Engineer: The target is a GLPGLI family protein from an unclassified Gillisia, possibly just one domain of it: MKAIMFYLLAISGIISLQAQEIIELDPANVNYSQTTFVKTGLNEYQFKIDKEHAGKFTKNPIEYVKNNFIINKFIAEVENQDYDSYKVNFRSSKGFLNANYDRDGNLVSTFQQFKNVYMPKEIRDALYLNYTGWSVLKNKYVASGKLDQIDKAAYKIRLERGNKKQNVKLSPNNAKISGIVSN

The starting design is a 94-residue minibinder: MIYDIEQYDGAGNVYIDIEPEKDDDESEEEFEEEKEEIKEKLEELKDYVKENFPDASHLNPNPDDPDDEYQSTYGTDEEDAKEIYEVAKEILNN

What is the site like?

Analyst: It is a face of target strands, with Phe96, Phe111 and Val142 among basic residues such as Lys115, Lys138, Lys140, Lys156 and Lys169. The binder lays Tyr8, Tyr15 and Leu59 on the hydrophobic part and meets the lysines with acidic side chains. Every structure and outcome here is a prediction, with no measured affinity behind it.

Engineer: Take the starting design as the parent sequence. How does D55W+S57H fare?

Analyst: It comes out behind in the prediction. Binder loop residue Asp55 only grazes the target's Glu44 and Lys87, and tryptophan finds no lasting contact. His57 keeps the serine's hydrogen bond to Glu44 and adds packing, so the contacts don't explain the decline.

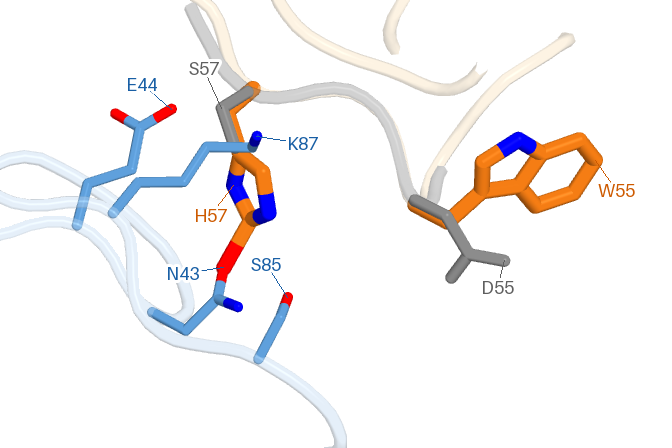
D55W+S57H near target Glu44 and Lys87, with old side chains gray, new ones orange and target residues blue. Dashes in these pictures mark polar contacts in a single prediction; a bond that most other predictions lack is treated as absent in the text.

Engineer: What about Y8N+E21K?

Analyst: This mutant is predicted to bind more weakly, and its placement is uncertain. In the parent, Tyr8 on the first strand rests against target Phe111, Val142, Ser144 and Lys152, while Glu21 pairs with target Arg158. Losing the ring or reversing the charge could each be responsible.

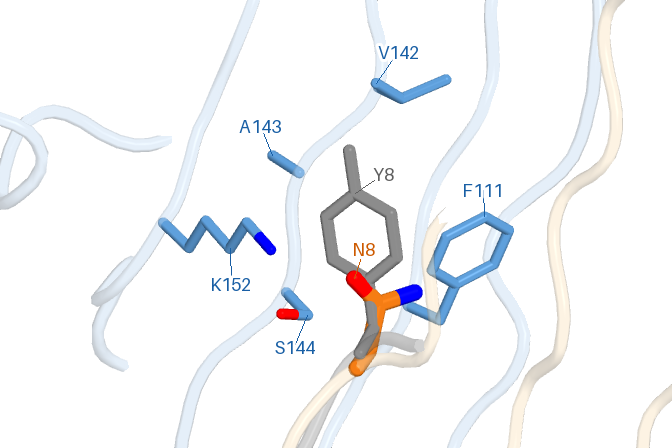
Y8N overlaid on the parent's pose, by target Phe111, Val142, Ser144 and Lys152.

Engineer: And D9H+E19L?

Analyst: The prediction is about level, so the parent stays. His9, in a binder loop, gains a backbone hydrogen bond to target Ser144. Leu19, on the second strand, still touches target Asn167 but gives up the glutamate's salt bridge to Lys138. Gain and loss may cancel.

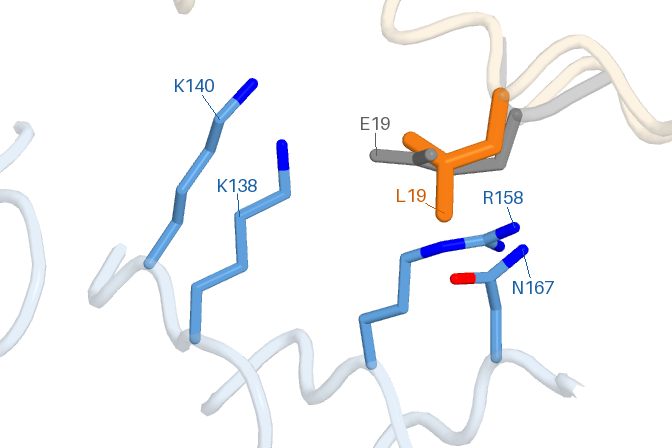
E19L with target Lys138 and Asn167.

Engineer: How does H58I+L59K compare?

Analyst: It falls behind in the prediction. Neither residue at binder position 58 holds the target. Next door on the third strand, Lys59 gains a salt bridge to target Glu44 but loses leucine's contact with Phe96, which may be a poor trade.

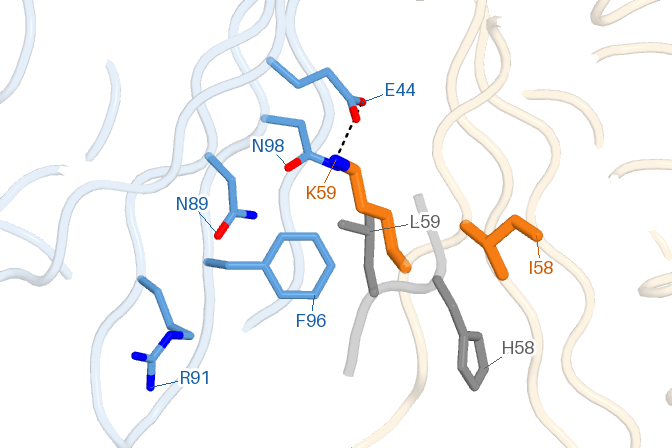
H58I+L59K near target Glu44, Phe96 and Asn98.

Engineer: What happens with E6A+D17F?

Analyst: Predicted binding is far weaker, and no reliable pose emerges. The parent's Glu6 bridges to target Lys156 and Lys169, and its Asp17 to Lys140. Replacing both with nonpolar side chains probably leaves those lysines poorly matched.

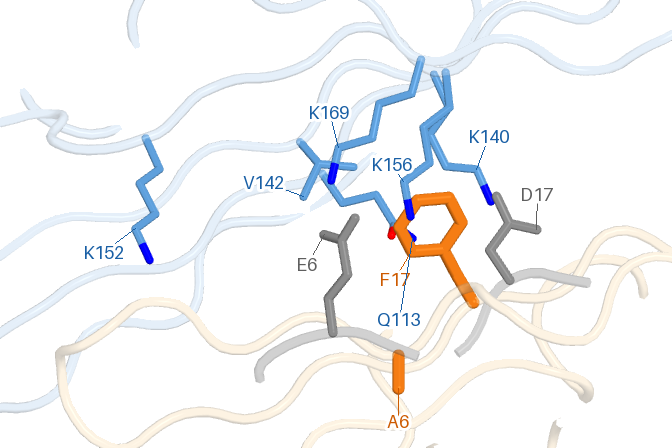
E6A+D17F with target Lys140, Lys156 and Lys169.

Engineer: Next, L59T+Q71S?

Analyst: It comes out ahead in the prediction and becomes the parent sequence. The smaller Thr59 keeps the contact with target Phe96, while Ser71, on the fourth strand, drops glutamine's hydrogen bonds to target Gln113 and Lys140. The binder shifts: its Ile2 reaches Lys156, Asp4 reaches Lys169 and Glu6 reaches Val142, though both tyrosines leave Phe111. Shorter side chains may allow a better fit, but neither substitution can be credited alone.

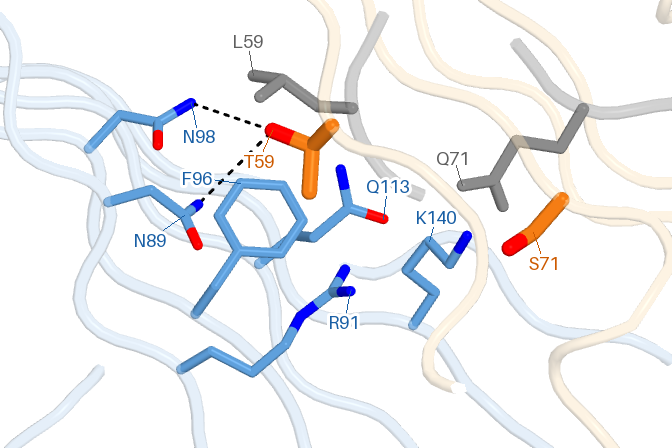
L59T+Q71S near target Phe96, Gln113 and Lys140.

Engineer: From there, Y8A+D55H?

Analyst: The mutant lands far behind in the prediction. The parent's Tyr8 now lies along target Ser144, Gly145, Asp151 and Lys152, with a hydrogen bond to Asp151. Ala8, in a shifted pose, touches only Phe111. His55 preserves the aspartate's backbone bond to target Lys87, so the missing ring is the likelier cause.

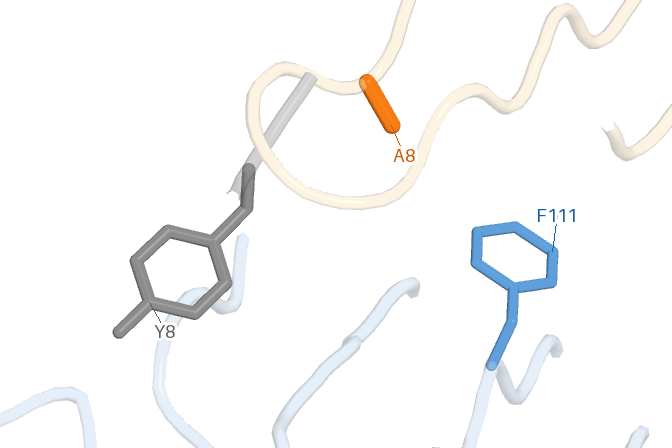
Y8A by target Phe111, with the old binder overlaid on the new pose.

Engineer: What does D4E+E6D do?

Analyst: It is predicted to bind more weakly. Both first-strand acids still form salt bridges, but Asp6 lacks the glutamate's contacts with target Val142 and Lys152. The pose moves, and binder Tyr8 loses its bond to Asp151. With charge unchanged, side-chain reach seems to matter.

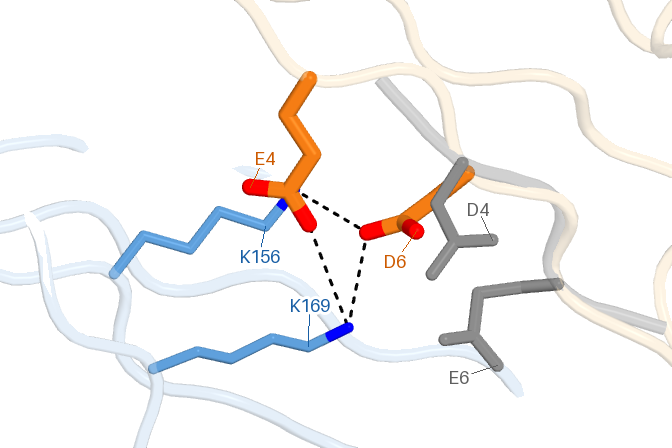
D4E+E6D with target Lys156 and Lys169.

Engineer: And E6K+I16L?

Analyst: Much weaker binding is predicted, in a different pose. Where binder Glu6 pairs with target Lys152 and Lys169, Lys6 puts a positive charge close to target Lys156. Binder position 16 hardly touches the target either way, which points toward repulsion as the cause.

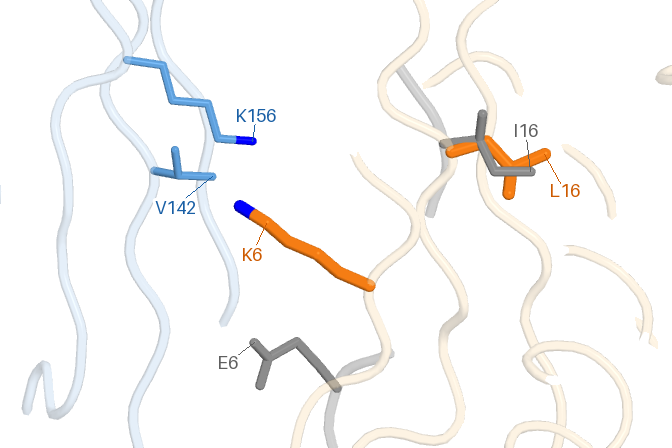
E6K+I16L near target Val142 and Lys156.

Engineer: How about D64E+D68Q?

Analyst: That comes out well behind in the prediction, by a large margin. In the binder's loop, Asp64 pairs with target Lys48 and Asp68 with Lys115. Glu64 holds nothing steadily despite its charge, and neutral Gln68 merely brushes target Arg91 and Ser92. The loop appears to lose its anchoring.

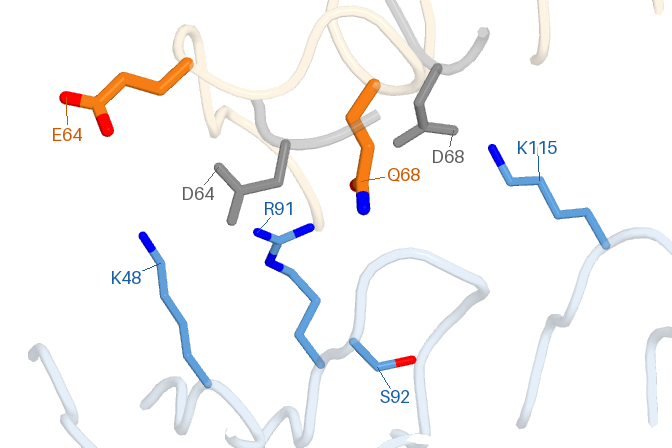
D64E+D68Q with target Lys48, Arg91, Ser92 and Lys115.

Engineer: What of N13D+D64N?

Analyst: Its predicted binding is far weaker. Asp13, on the binder's second strand, touches target Phe111 as asparagine does, but brings a charge against a nonpolar ring. Asn64 loses the salt bridge to Lys48, and the pose shifts. Either could contribute.

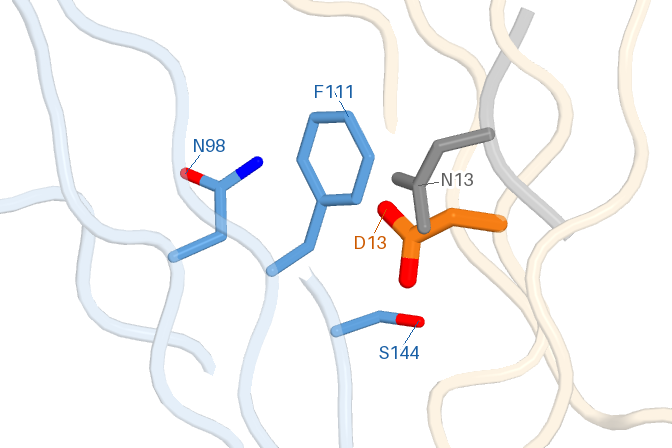
N13D beside target Phe111.

Engineer: Where does E6L+P61W land?

Analyst: Behind the parent sequence in the prediction. Leu6 keeps none of the glutamate's contacts. Trp61 leans on target Lys115 in place of proline's backbone bond to Arg91, and the binder shifts. The new packing apparently doesn't repay the lost polar contacts.

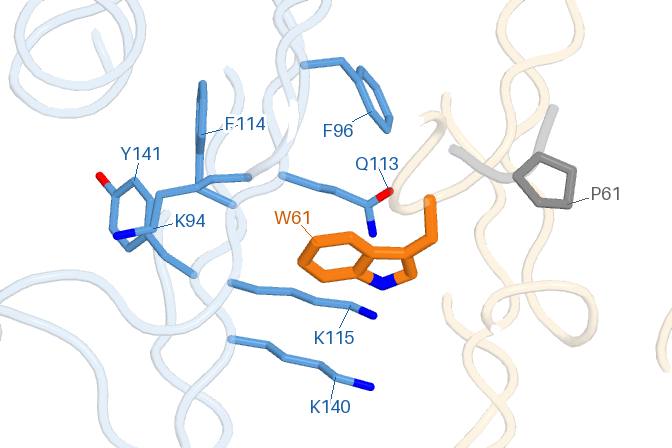
P61W near target Phe96, Gln113 and Lys115.

Engineer: And Y15L+T59N?

Analyst: The prediction has it binding more weakly. Binder Tyr15, on the second strand, covers target Lys140 and Val142, whereas leucine reaches only Val142. Asn59 stays on Phe96 and adds a hydrogen bond to target Asn98. The smaller footprint at 15 is a plausible cause, though the pose also moves.

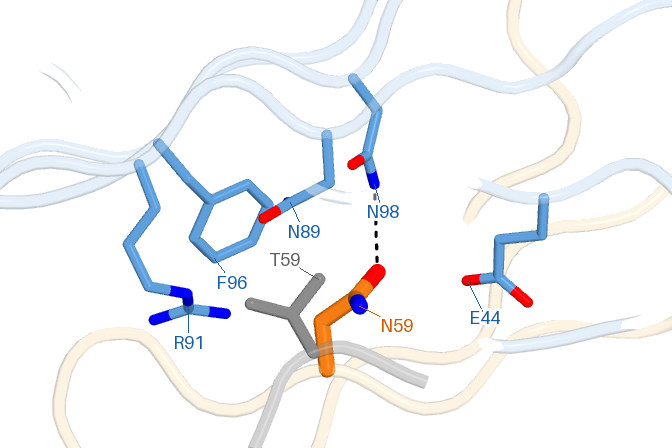
T59N with target Phe96 and Asn98.

Engineer: How does N13D+N60S do?

Analyst: It trails in the prediction. Binder Ser60 retains asparagine's backbone bond to target Arg91, and Asp13 still meets Phe111, but the pose shifts and binder Asp4 loses Lys169. Both mutants with Asp13 fare worse, suggesting that a charge suits this spot poorly, although neither isolates it.

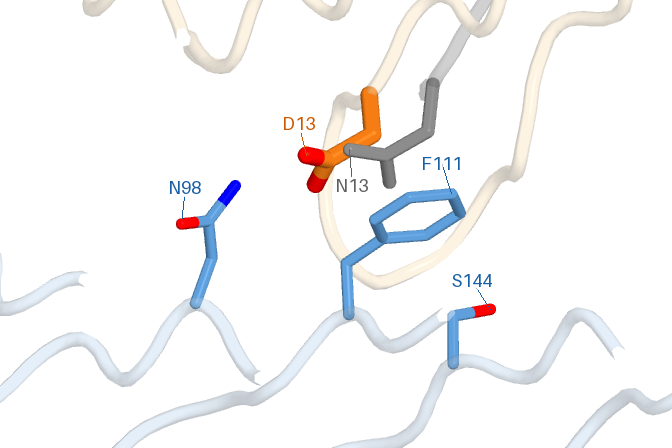
N13D among target Asn98, Phe111 and Ser144.

Engineer: What about P61G+T73V?

Analyst: This one is predicted to bind more tightly and is the new parent sequence. On the binder's fourth strand, Thr73 touches target Phe96 and hydrogen-bonds to Gln113. Valine swaps the hydroxyl for a methyl and contacts both Phe96 and Phe111. Gly61 gives up the backbone bond to Arg91, and binder Tyr8 shifts back onto Phe111 and Val142. Better hydrophobic packing is a reasonable explanation, though loop flexibility could also help.

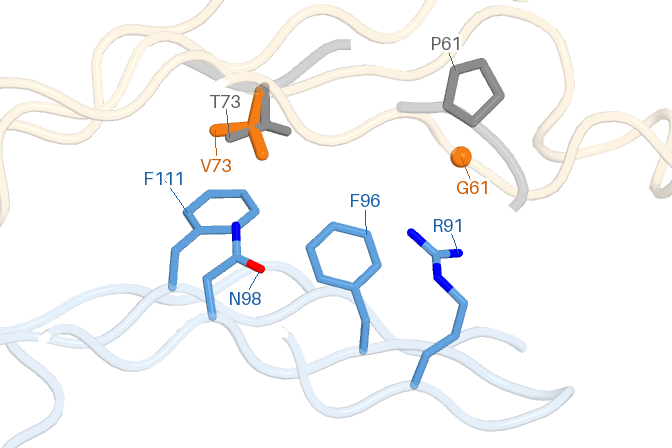
P61G+T73V with target Arg91, Phe96 and Phe111.

Engineer: Then D17P+D67S?

Analyst: It drops far behind in the prediction, without a trustworthy pose. The parent's Asp17 pairs with target Lys140 and Lys156, and its loop residue Asp67 with Lys138. Both charges go, and proline, lacking a backbone NH, may also disrupt the second strand.

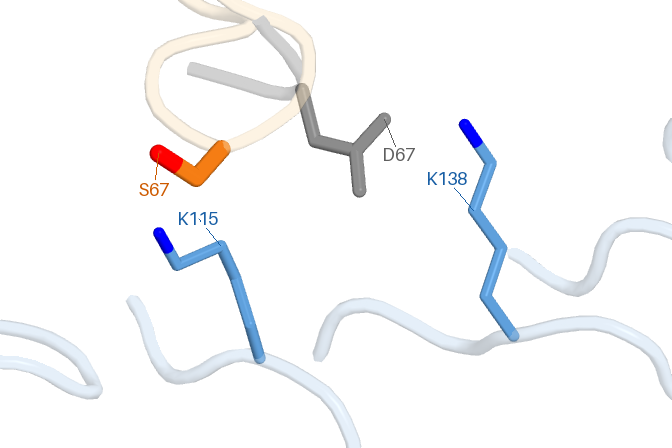
D67S overlaid on the parent's pose, near target Lys115 and Lys138.

Engineer: And G10Q+S71Y?

Analyst: The prediction is essentially unchanged, and the parent is kept. Binder loop position 10 only skims target Lys146 and Asp151 with either residue. Tyr71 loses the hydrogen bond that Ser71 makes to Lys140 in this parent, while binder Ala11 gains contacts with target Ser109 and Gly145. These may offset each other.

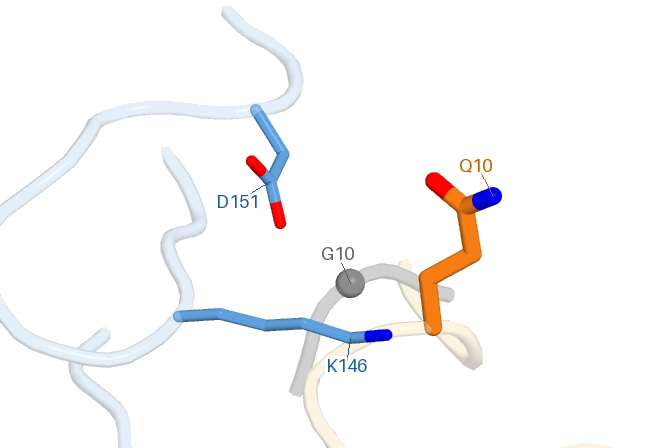
G10Q near target Lys146 and Asp151.

Engineer: How does D9G+D17N fare?

Analyst: It moves ahead in the prediction and takes over as the parent sequence. Binder Asp9 has no stable contact, whereas Gly9 makes a backbone hydrogen bond to target Ser144. Asn17 trades its predecessor's salt bridges for a hydrogen bond to Lys140, and binder Glu6 picks up Lys156. Position 17 evidently can do without a charge. His9 makes the same backbone bond in a mutant that is only level, so that bond may not be the whole explanation.

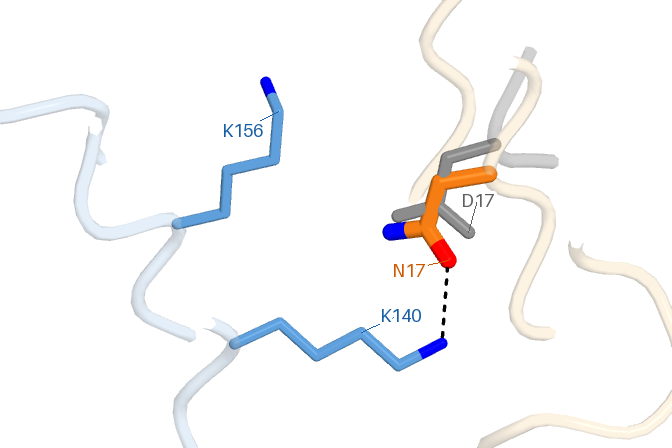
D17N with target Lys140 and Lys156.

Engineer: Which design is best overall?

Analyst: That one, carrying D9G+D17N+L59T+P61G+Q71S+T73V. It is predicted to bind far more tightly than the starting design, with a confidently modelled interface.

Its sequence is: MIYDIEQYGGAGNVYINIEPEKDDDESEEEFEEEKEEIKEKLEELKDYVKENFPDASHTNGNPDDPDDEYSSVYGTDEEDAKEIYEVAKEILNN

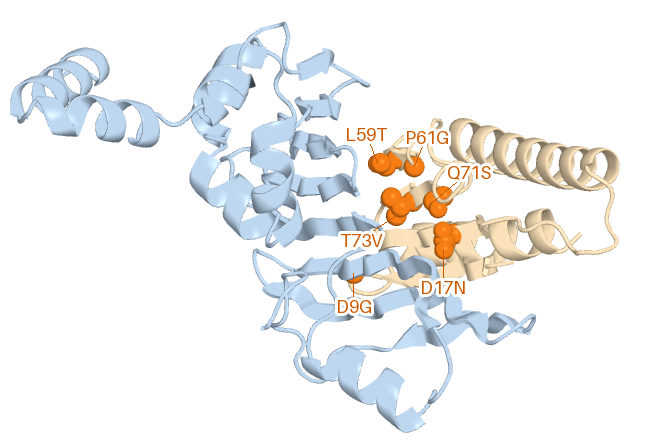
The final complex, with the target pale blue, the binder pale orange and the side chains that differ from the start as orange spheres.

Engineer: So what does this target want from a binder?

Analyst: The predictions favor a hydrophobic center with acids around it, although the paired substitutions make each position's role an inference. Binder Tyr8 and Tyr15 supply broad rings over target Phe111 and Val142. Compact Thr59 and Val73 cover Phe96, with Val73 also reaching Phe111 beside neutral Asn13. Glycine at binder positions 9 and 61 and serine at 71 belong to the favored pairs.

Around that center, binder Asp4 and Glu6 face target Lys156, with Glu6 also reaching Lys169. Binder Glu19, Asp65, Asp67 and Asp68 serve Lys115, Lys138 and Lys140, and Glu21 meets Arg158. Binder position 17 appears to need a small polar side chain, not necessarily an acid. Asp64 looks worth keeping, since both mutants replacing it fall far behind, although its salt bridge is not among the final contacts.

The predictions argue against shrinking the tyrosines, replacing Glu6, or stripping acids from the loop facing Lys115. They also disfavor a charge at binder position 13, lysine at 59, and phenylalanine or proline at 17.